# A minibinder against a WbuC-family cupin

## The site

A surface rich in charged and polar groups is difficult to bind, because each group that is buried gives up water and needs a new partner. This site, on a WbuC-family cupin fold metalloprotein from Bacteroidota, mixed such groups with exposed backbone and scattered nonpolar side chains. All structures here were modelled, and every reported effect on binding came from calculation rather than experiment.

Target sequence: MIKIDKQFTDKYIHLASSSERKRTNYNFHKEMSDTLQRMLNILNKNTYVQAHKHENPDKREVFIILTGKVLVVEFDDLGEITEHIILDRELGNYGCEIAPGTWHTIICMENNSVLYELKDGPYVVETDKQFAPWTPTEGDEGCDDFNKSIVGKIMNEV

Starting minibinder, 88 residues: MVKYDLKNTAEFAEALKKRLAEKGIPSQIQFEIGANFVEFNVQPDDDVFFIFYRDGKFHVVVDDPSDDEEIIKEILDELKEEFEGLYV

Backbone model:
Amino acid sequence: MIKIDKQFTDKYIHLASSSERKRTNYNFHKEMSDTLQRMLNILNKNTYVQAHKHENPDKREVFIILTGKVLVVEFDDLGEITEHIILDRELGNYGCEIAPGTWHTIICMENNSVLYELKDGPYVVETDKQFAPWTPTEGDEGCDDFNKSIVGKIMNEV
Amino acid sequence: MVKYDLKNTAEFAEALKKRLAEKGIPSQIQFEIGANFVEFNVQPDDDVFFIFYRDGKFHVVVDDPSDDEEIIKEILDELKEEFEGLYV
Repeated sequence: MIKIDKQFTDKYIHLASSSERKRTNYNFHKEMSDTLQRMLNILNKNTYVQAHKHENPDKREVFIILTGKVLVVEFDDLGEITEHIILDRELGNYGCEIAPGTWHTIICMENNSVLYELKDGPYVVETDKQFAPWTPTEGDEGCDDFNKSIVGKIMNEV
Repeated sequence: MVKYDLKNTAEFAEALKKRLAEKGIPSQIQFEIGANFVEFNVQPDDDVFFIFYRDGKFHVVVDDPSDDEEIIKEILDELKEEFEGLYV
């Protein structure tokens, strides 16, 4: 049994805070061939996750919030927001399921936020993600402005 | 400006995995490619460490100060020329 308790998550929160990207994944699956990927995803407010989808192969994806606050956003093919949820246990928003082929991203709203993520395997780096062409690449200028624009639209900030 | 690509980065990740295993650190490796960086997420057993490359420098982040950090840095020194040659 691997316990996902505060001691376990605090370890990876510390690792993420020490990293250049202020982010970490921890994989519970020990082989890339595993058909059920299970991972922790630790994010901070300056983390940028480029919008993407999982298609060909189609993959189901689930996010569950363990601590903190993370906005999950879905888009249409033109980059317009179609759905969102602010994952936060204090709001009673515990998780979401992302259908295969849906453009989506996650935006961290509180430092040291922890998601439990499930996704169909196997993992193949060449086909795991298709990145949205209307979005900046991680490391480019404009990543913060993109995230701020999304949050502003959802919170009706102009 | 150096552009990192998926195929060459995956080849390097396999070389890194082999070298770590030879030193007694069998691990899975995933990586992320940004506009101006590459980050390797290396997971031996129940642990994780990062190898971040930007502007000709590797940065290694581990959870504890350990002998593994020195071993990792030695491997990176040995592989640095090979890594940089993939993107020439």

Each mutant was made from the best design so far, the incumbent, and compared with it. Changes always refer to the binder.

## The binder's sheet and adjoining loops

The first mutant, Q43G with D46E, gave a large predicted loss. In the incumbent, Gln43 on strand 2 lay against target Tyr26 and bonded to the Asn27 backbone, while loop residue Asp46 engaged target Tyr12, Tyr26 and Lys30. Glycine removes a side chain and glutamate lengthens one, but the mutant had no reliable pose to show which mattered.

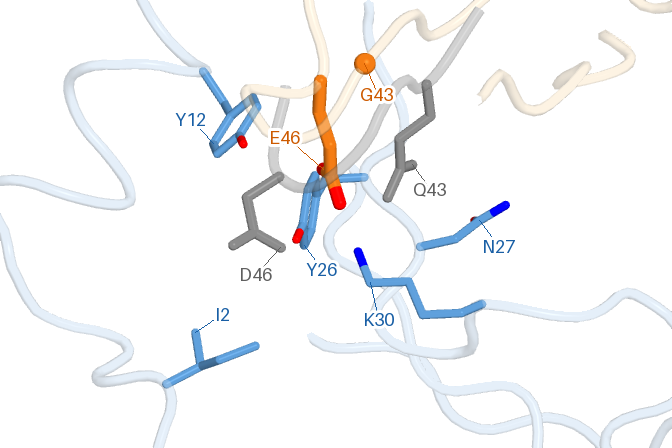
D46E and Q43G overlaid on the earlier pose near target Tyr12, Tyr26, Asn27 and Lys30, with old side chains gray, new ones orange and target residues blue. The close-ups each come from a single predicted structure, whose polar contacts are dashed; a bond that most other predictions lack is treated as absent in the text.

With G34N, F37I and R54N, computed binding fell sharply, and placement was again uncertain. Loop residue Gly34 had only grazed the target, but nearby Phe37 had rested on target Arg21 and Glu138, and Arg54 on strand 3 had paired with target Glu20. Losing the ring or the charge could have been responsible.

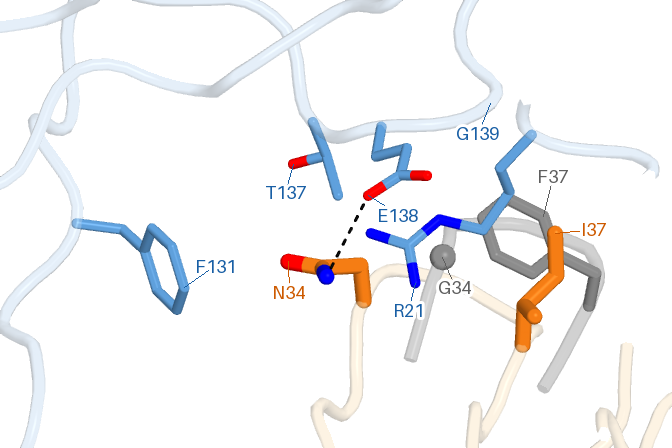
F37I and G34N near target Arg21, Thr137, Glu138 and Gly139.

Q28E, N36R and E39W together ranked far lower, also without a dependable model. Gln28 on strand 1 had hydrogen-bonded to target Asn27 and the His29 backbone, whereas loop residue Asn36 was peripheral. On strand 2, tryptophan could not reproduce the salt bridge from Glu39 to target Arg21, one plausible cost.

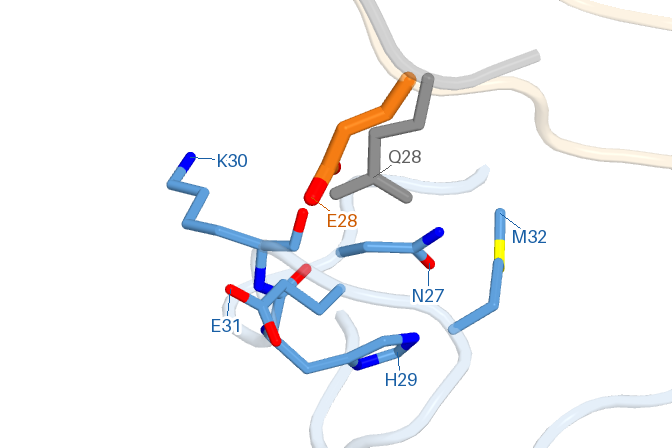
Q28E overlaid on the earlier pose beside target Asn27, His29 and Met32.

The combination of Q28W, F37L and F52L was predicted to be severely damaging. Trp28 spread across target Lys30, Glu31 and Met32 but lost the Asn27 bond. Leu37 no longer reached target Glu138, and Leu52 on strand 3 left target Arg21. Despite new contacts with target Tyr123 and Val125, binder Ala35 lost its backbone bond to Glu138. The smaller leucines may have left this region poorly supported.

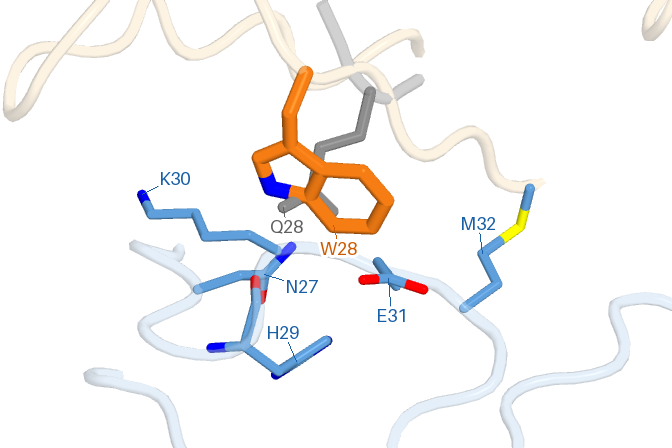
Q28W beside target His29, Lys30, Glu31 and Met32.

L6K, Q28M and A35S produced a predicted gain, and this mutant became the incumbent. On helix 1, Lys6 kept contact with target Val125 and added a hydrogen bond to its backbone. Flexible Met28 traded glutamine's bonds for packing along target Asn27 and His29 through Met32. In the loop, Ser35 added bonds to the backbone of target Glu138, Gly139 and Asp140, and to the Asp140 side chain. Each was chemically reasonable, but none could be credited alone.

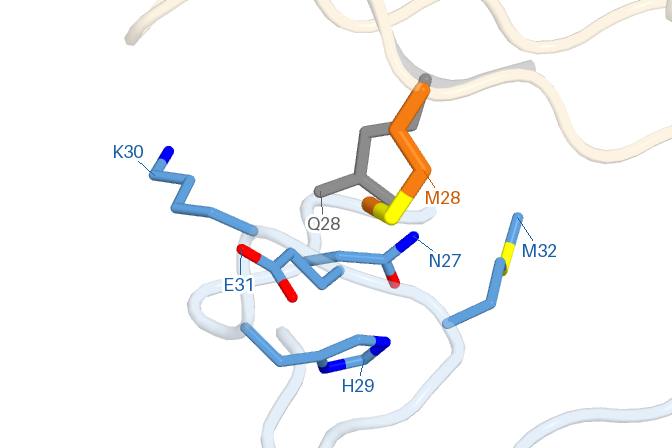
Q28M beside target Asn27 and His29 through Met32.

A large predicted loss followed K6A, Q43E and F52M. Ala6 gave up the bond to target Val125, and Met52 lost target Glu20. Glu43 formed a salt bridge with target Lys30 but abandoned Tyr26 and Asn27, while binder Asn41 and Asp45 lost their bonds to target Asn25 and Lys30. The new charge pair apparently could not compensate.

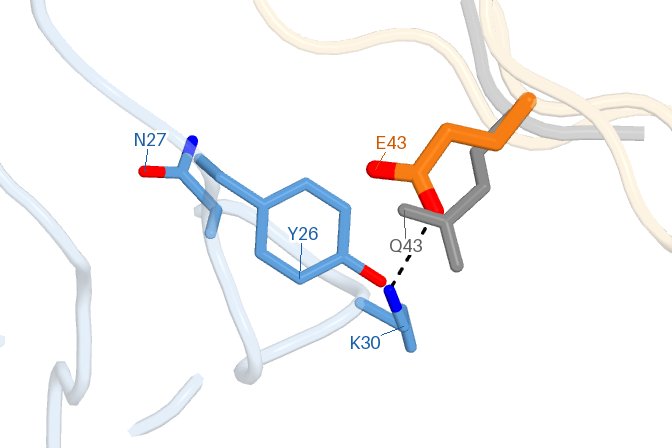
Q43E near target Tyr26, Asn27 and Lys30, with the old binder overlaid on the new pose.

## Polar contacts across the interface

The mutant carrying A10L, S35A and R54H ranked lower. Leu10 on helix 1 reached target Val125, but binder Lys6 lost its bond there. Ala35 retained the backbone bond to target Glu138 without the hydroxyl's contacts, and His54 made no lasting contact. Histidine, short and mostly uncharged, was probably a poor partner for target Glu20.

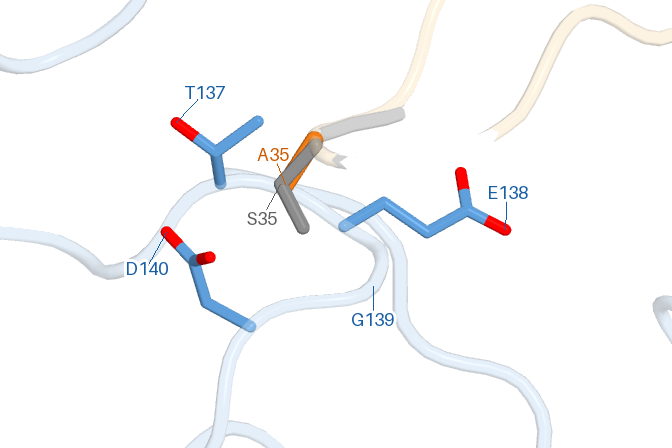
S35A beside target Thr137 through Asp140.

N41Y with D46F was expected to hurt binding. On strand 2, Tyr41 bonded to target Arg21 in place of the Asn25 backbone. Phe46 lost all of aspartate's interactions, and binder Val48 left target Tyr12. A nonpolar ring seemed ill suited to a position facing a tyrosine hydroxyl and a lysine charge.

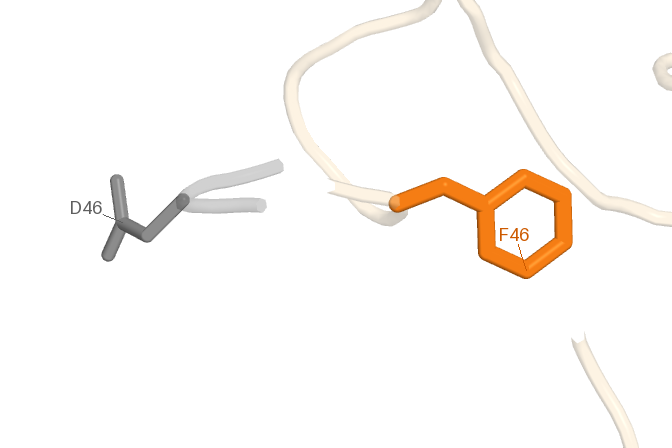
D46F with the old binder overlaid on the new pose and no target residue near enough to draw.

Computed binding also went down with M28N, N36T and Q43Y. Asn28 exchanged methionine's broad packing for a bond to the target Lys30 backbone, and Thr36 remained marginal. Tyr43 bonded to the target Asn25 backbone, while binder Asn41, Asp45 and Asp46 lost bonds, suggesting that the ring disturbed its neighbours.

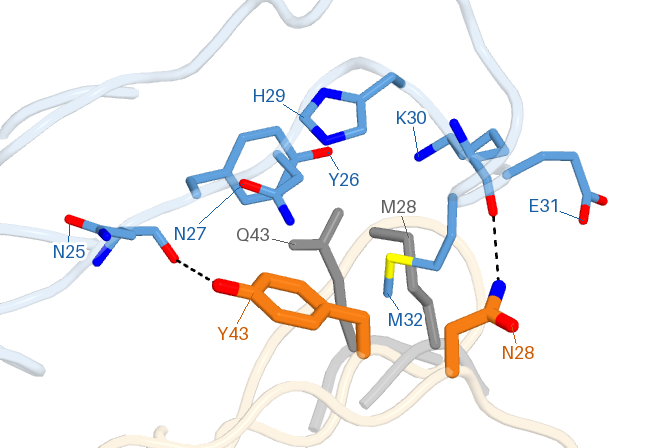
M28N and Q43Y near target Asn25 through Asn27 and His29 through Met32.

D46E and V61F together brought a predicted loss. Glu46 kept the charge but only brushed the target. On strand 4, Phe61 extended valine's contact with target Ser18 to Ser19 and Glu20, yet binder Val48 lost target Leu15 and binder Phe50 lost Ser19. Crowding between the two phenylalanines was one possible explanation.

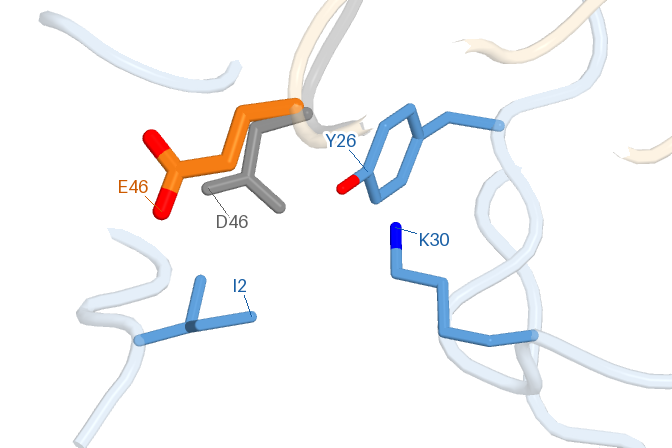
D46E near target Ile2, Tyr26 and Lys30.

F52L, R54W and H59W ranked far below the incumbent and yielded no trustworthy pose. They removed the ring lying on target Glu20 and Arg21, removed the salt bridge to Glu20, and enlarged a strand 4 residue that had scarcely met Glu20. This charged patch may have been inhospitable to tryptophans.

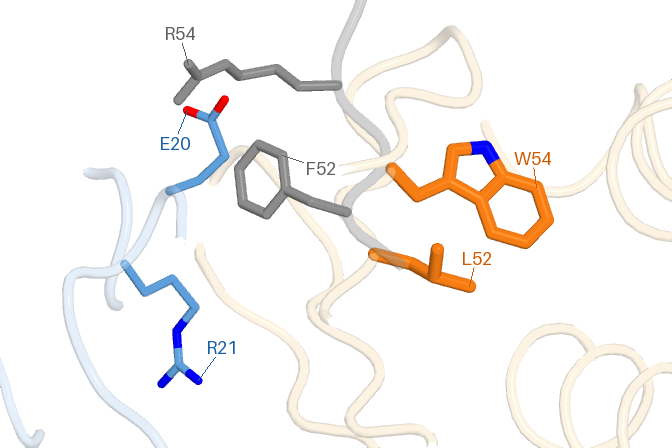
F52L and R54W overlaid on the earlier pose beside target Glu20 and Arg21.

## Strand 1 and its surroundings

Q30M with D63T was predicted to be tolerated, and the incumbent stayed. Met30 on strand 1 dropped the hydrogen bond to target Asn27 but still lay against Met32 and Tyr123. Loop residue Thr63 kept target Lys11 and added Leu15. Either the Asn27 bond was dispensable or the added packing offset its loss.

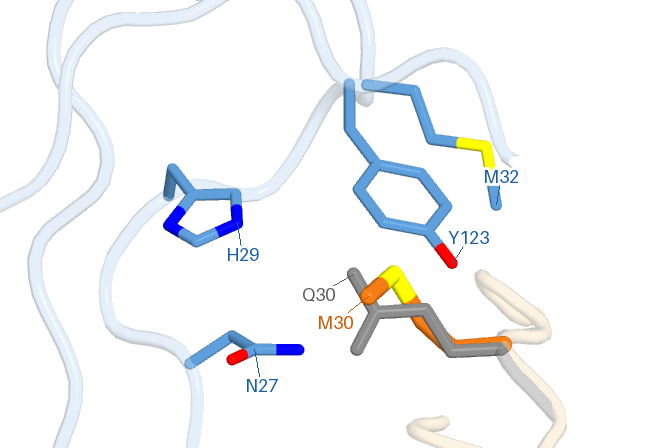
Q30M near target Asn27, His29, Met32 and Tyr123.

The aromatic set M28Y, E32Y and F37W ranked lower. Tyr28 preserved methionine's contacts and bonded to target His29. Tyr32, also on strand 1, stayed on target Arg21 and bonded to Asn25, while Trp37 kept phenylalanine's partners. Binder Gln30 lost target Met32, but the contacts did not clearly explain the result.

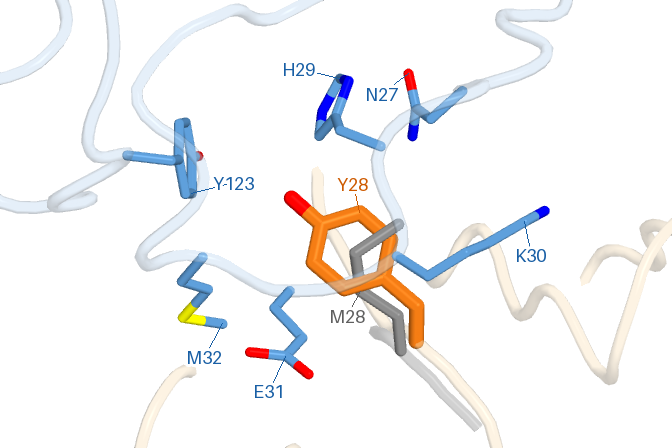
M28Y among target Asn27, His29 through Met32, and Tyr123.

K6M, S35D and R54Y caused a steep drop in computed binding, with no credible placement. The changes removed lysine's bond to target Val125 and arginine's salt bridge to target Glu20. Asp35 also put a negative charge where it might be repelled by target Glu138 and Asp140.

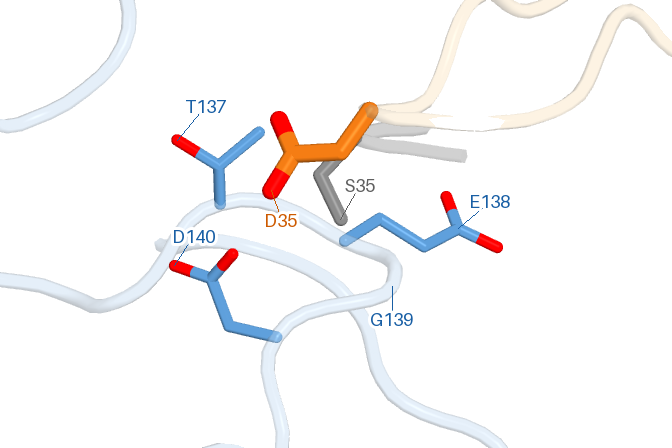
S35D near target Thr137 through Asp140.

## Strands 3 and 4 and the flanking loops

F50L with V61F was predicted to be advantageous and became the incumbent. Leu50 on strand 3 kept target Leu15 and Thr24 but relinquished Ser19, while Phe61 covered Ser18, Ser19 and Glu20. Since V61F had ranked lower alongside D46E and the original Phe50, leucine may have made room for the new ring, although neither change was tested alone.

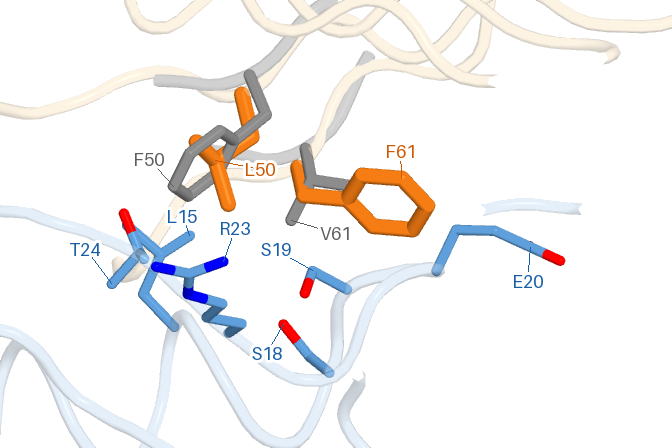
F50L and V61F near target Leu15, Ser18, Ser19, Glu20 and Thr24.

I29V with D46E left computed binding about level and was not retained. On strand 1, Val29 stayed at the fringe of target Met32. Glu46 kept the backbone bond to target Tyr12 but lost Tyr26 and Lys30. Those contacts therefore seemed dispensable here, which argued against blaming D46E alone for the earlier losses.

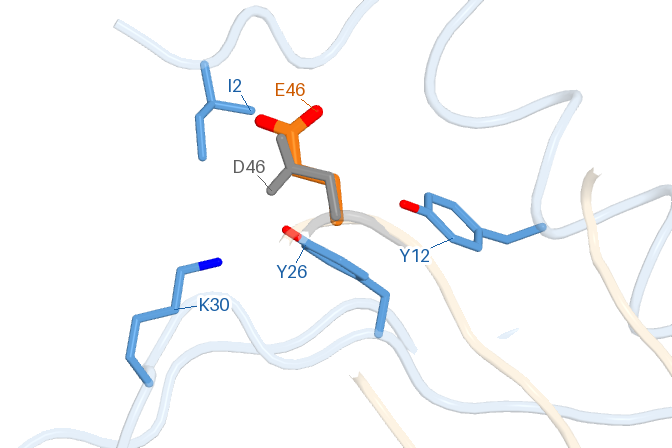
D46E near target Tyr12, Tyr26 and Lys30.

S35A, D45G and E69L ranked about equally with the incumbent, which was kept. Ala35 replaced the hydroxyl's bonds with packing on target Thr137, Gly139 and Asp140. Loop residue Gly45 preserved the backbone bond to target Lys30, and position 69 on helix 2 remained out of contact. Serine at 35 thus appeared optional.

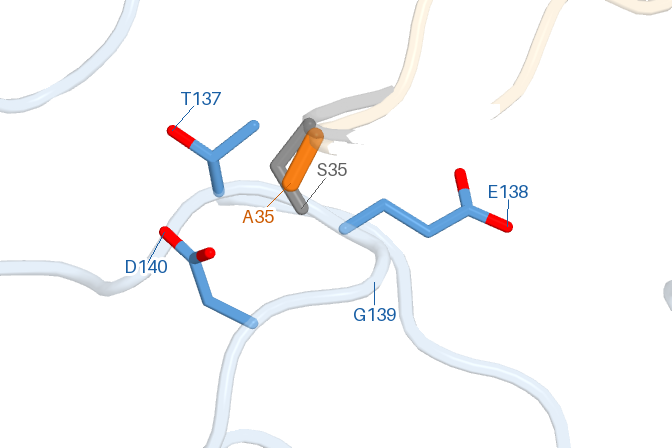
S35A beside target Thr137 through Asp140.

## The complex as a whole

The best design carried L6K, Q28M, A35S, F50L and V61F. It ranked far above the start in predicted binding, with a confidently modelled interface.

Final sequence: MVKYDKKNTAEFAEALKKRLAEKGIPSMIQFEIGSNFVEFNVQPDDDVFLIFYRDGKFHVFVDDPSDDEEIIKEILDELKEEFEGLYV

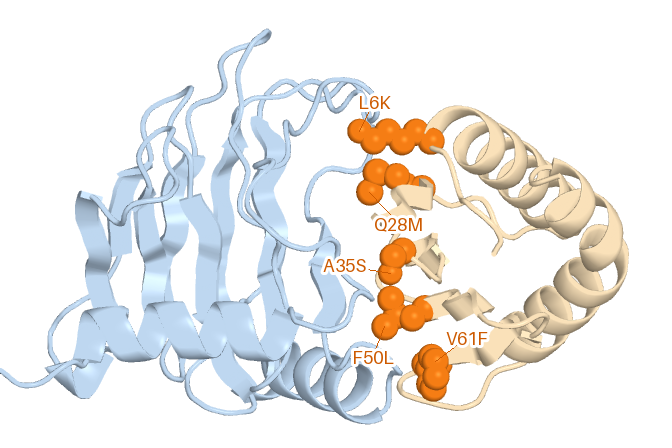
The final complex, with the target pale blue, the binder pale orange and side chains differing from the start as orange spheres.

Because changes always came in groups, preferences at single positions remained inferences. Around target Glu20 and Arg21, the predictions favored complementary charges, binder Arg54 and Glu39, together with Phe37 and Phe52. Along target Asn25 through Asn27, they favored the neutral amides of binder Asn41 and Gln43. Every mutant that altered one of these binder positions ranked lower.

Elsewhere, the predictions favored flexible methionine at binder position 28, lysine at 6 to reach the target Val125 backbone, and serine or alanine at 35 against the target's Glu138 loop. Beside target Leu15 through Glu20, they favored leucine at 50 paired with phenylalanine at 61. Position 46 accepted either acidic residue in the final background.

The choices to avoid, by these predictions, were an acid at 35, an aromatic ring at 28, 41, 43 or 46, smaller side chains at 37 and 52, and loss of the charge at 39 or 54.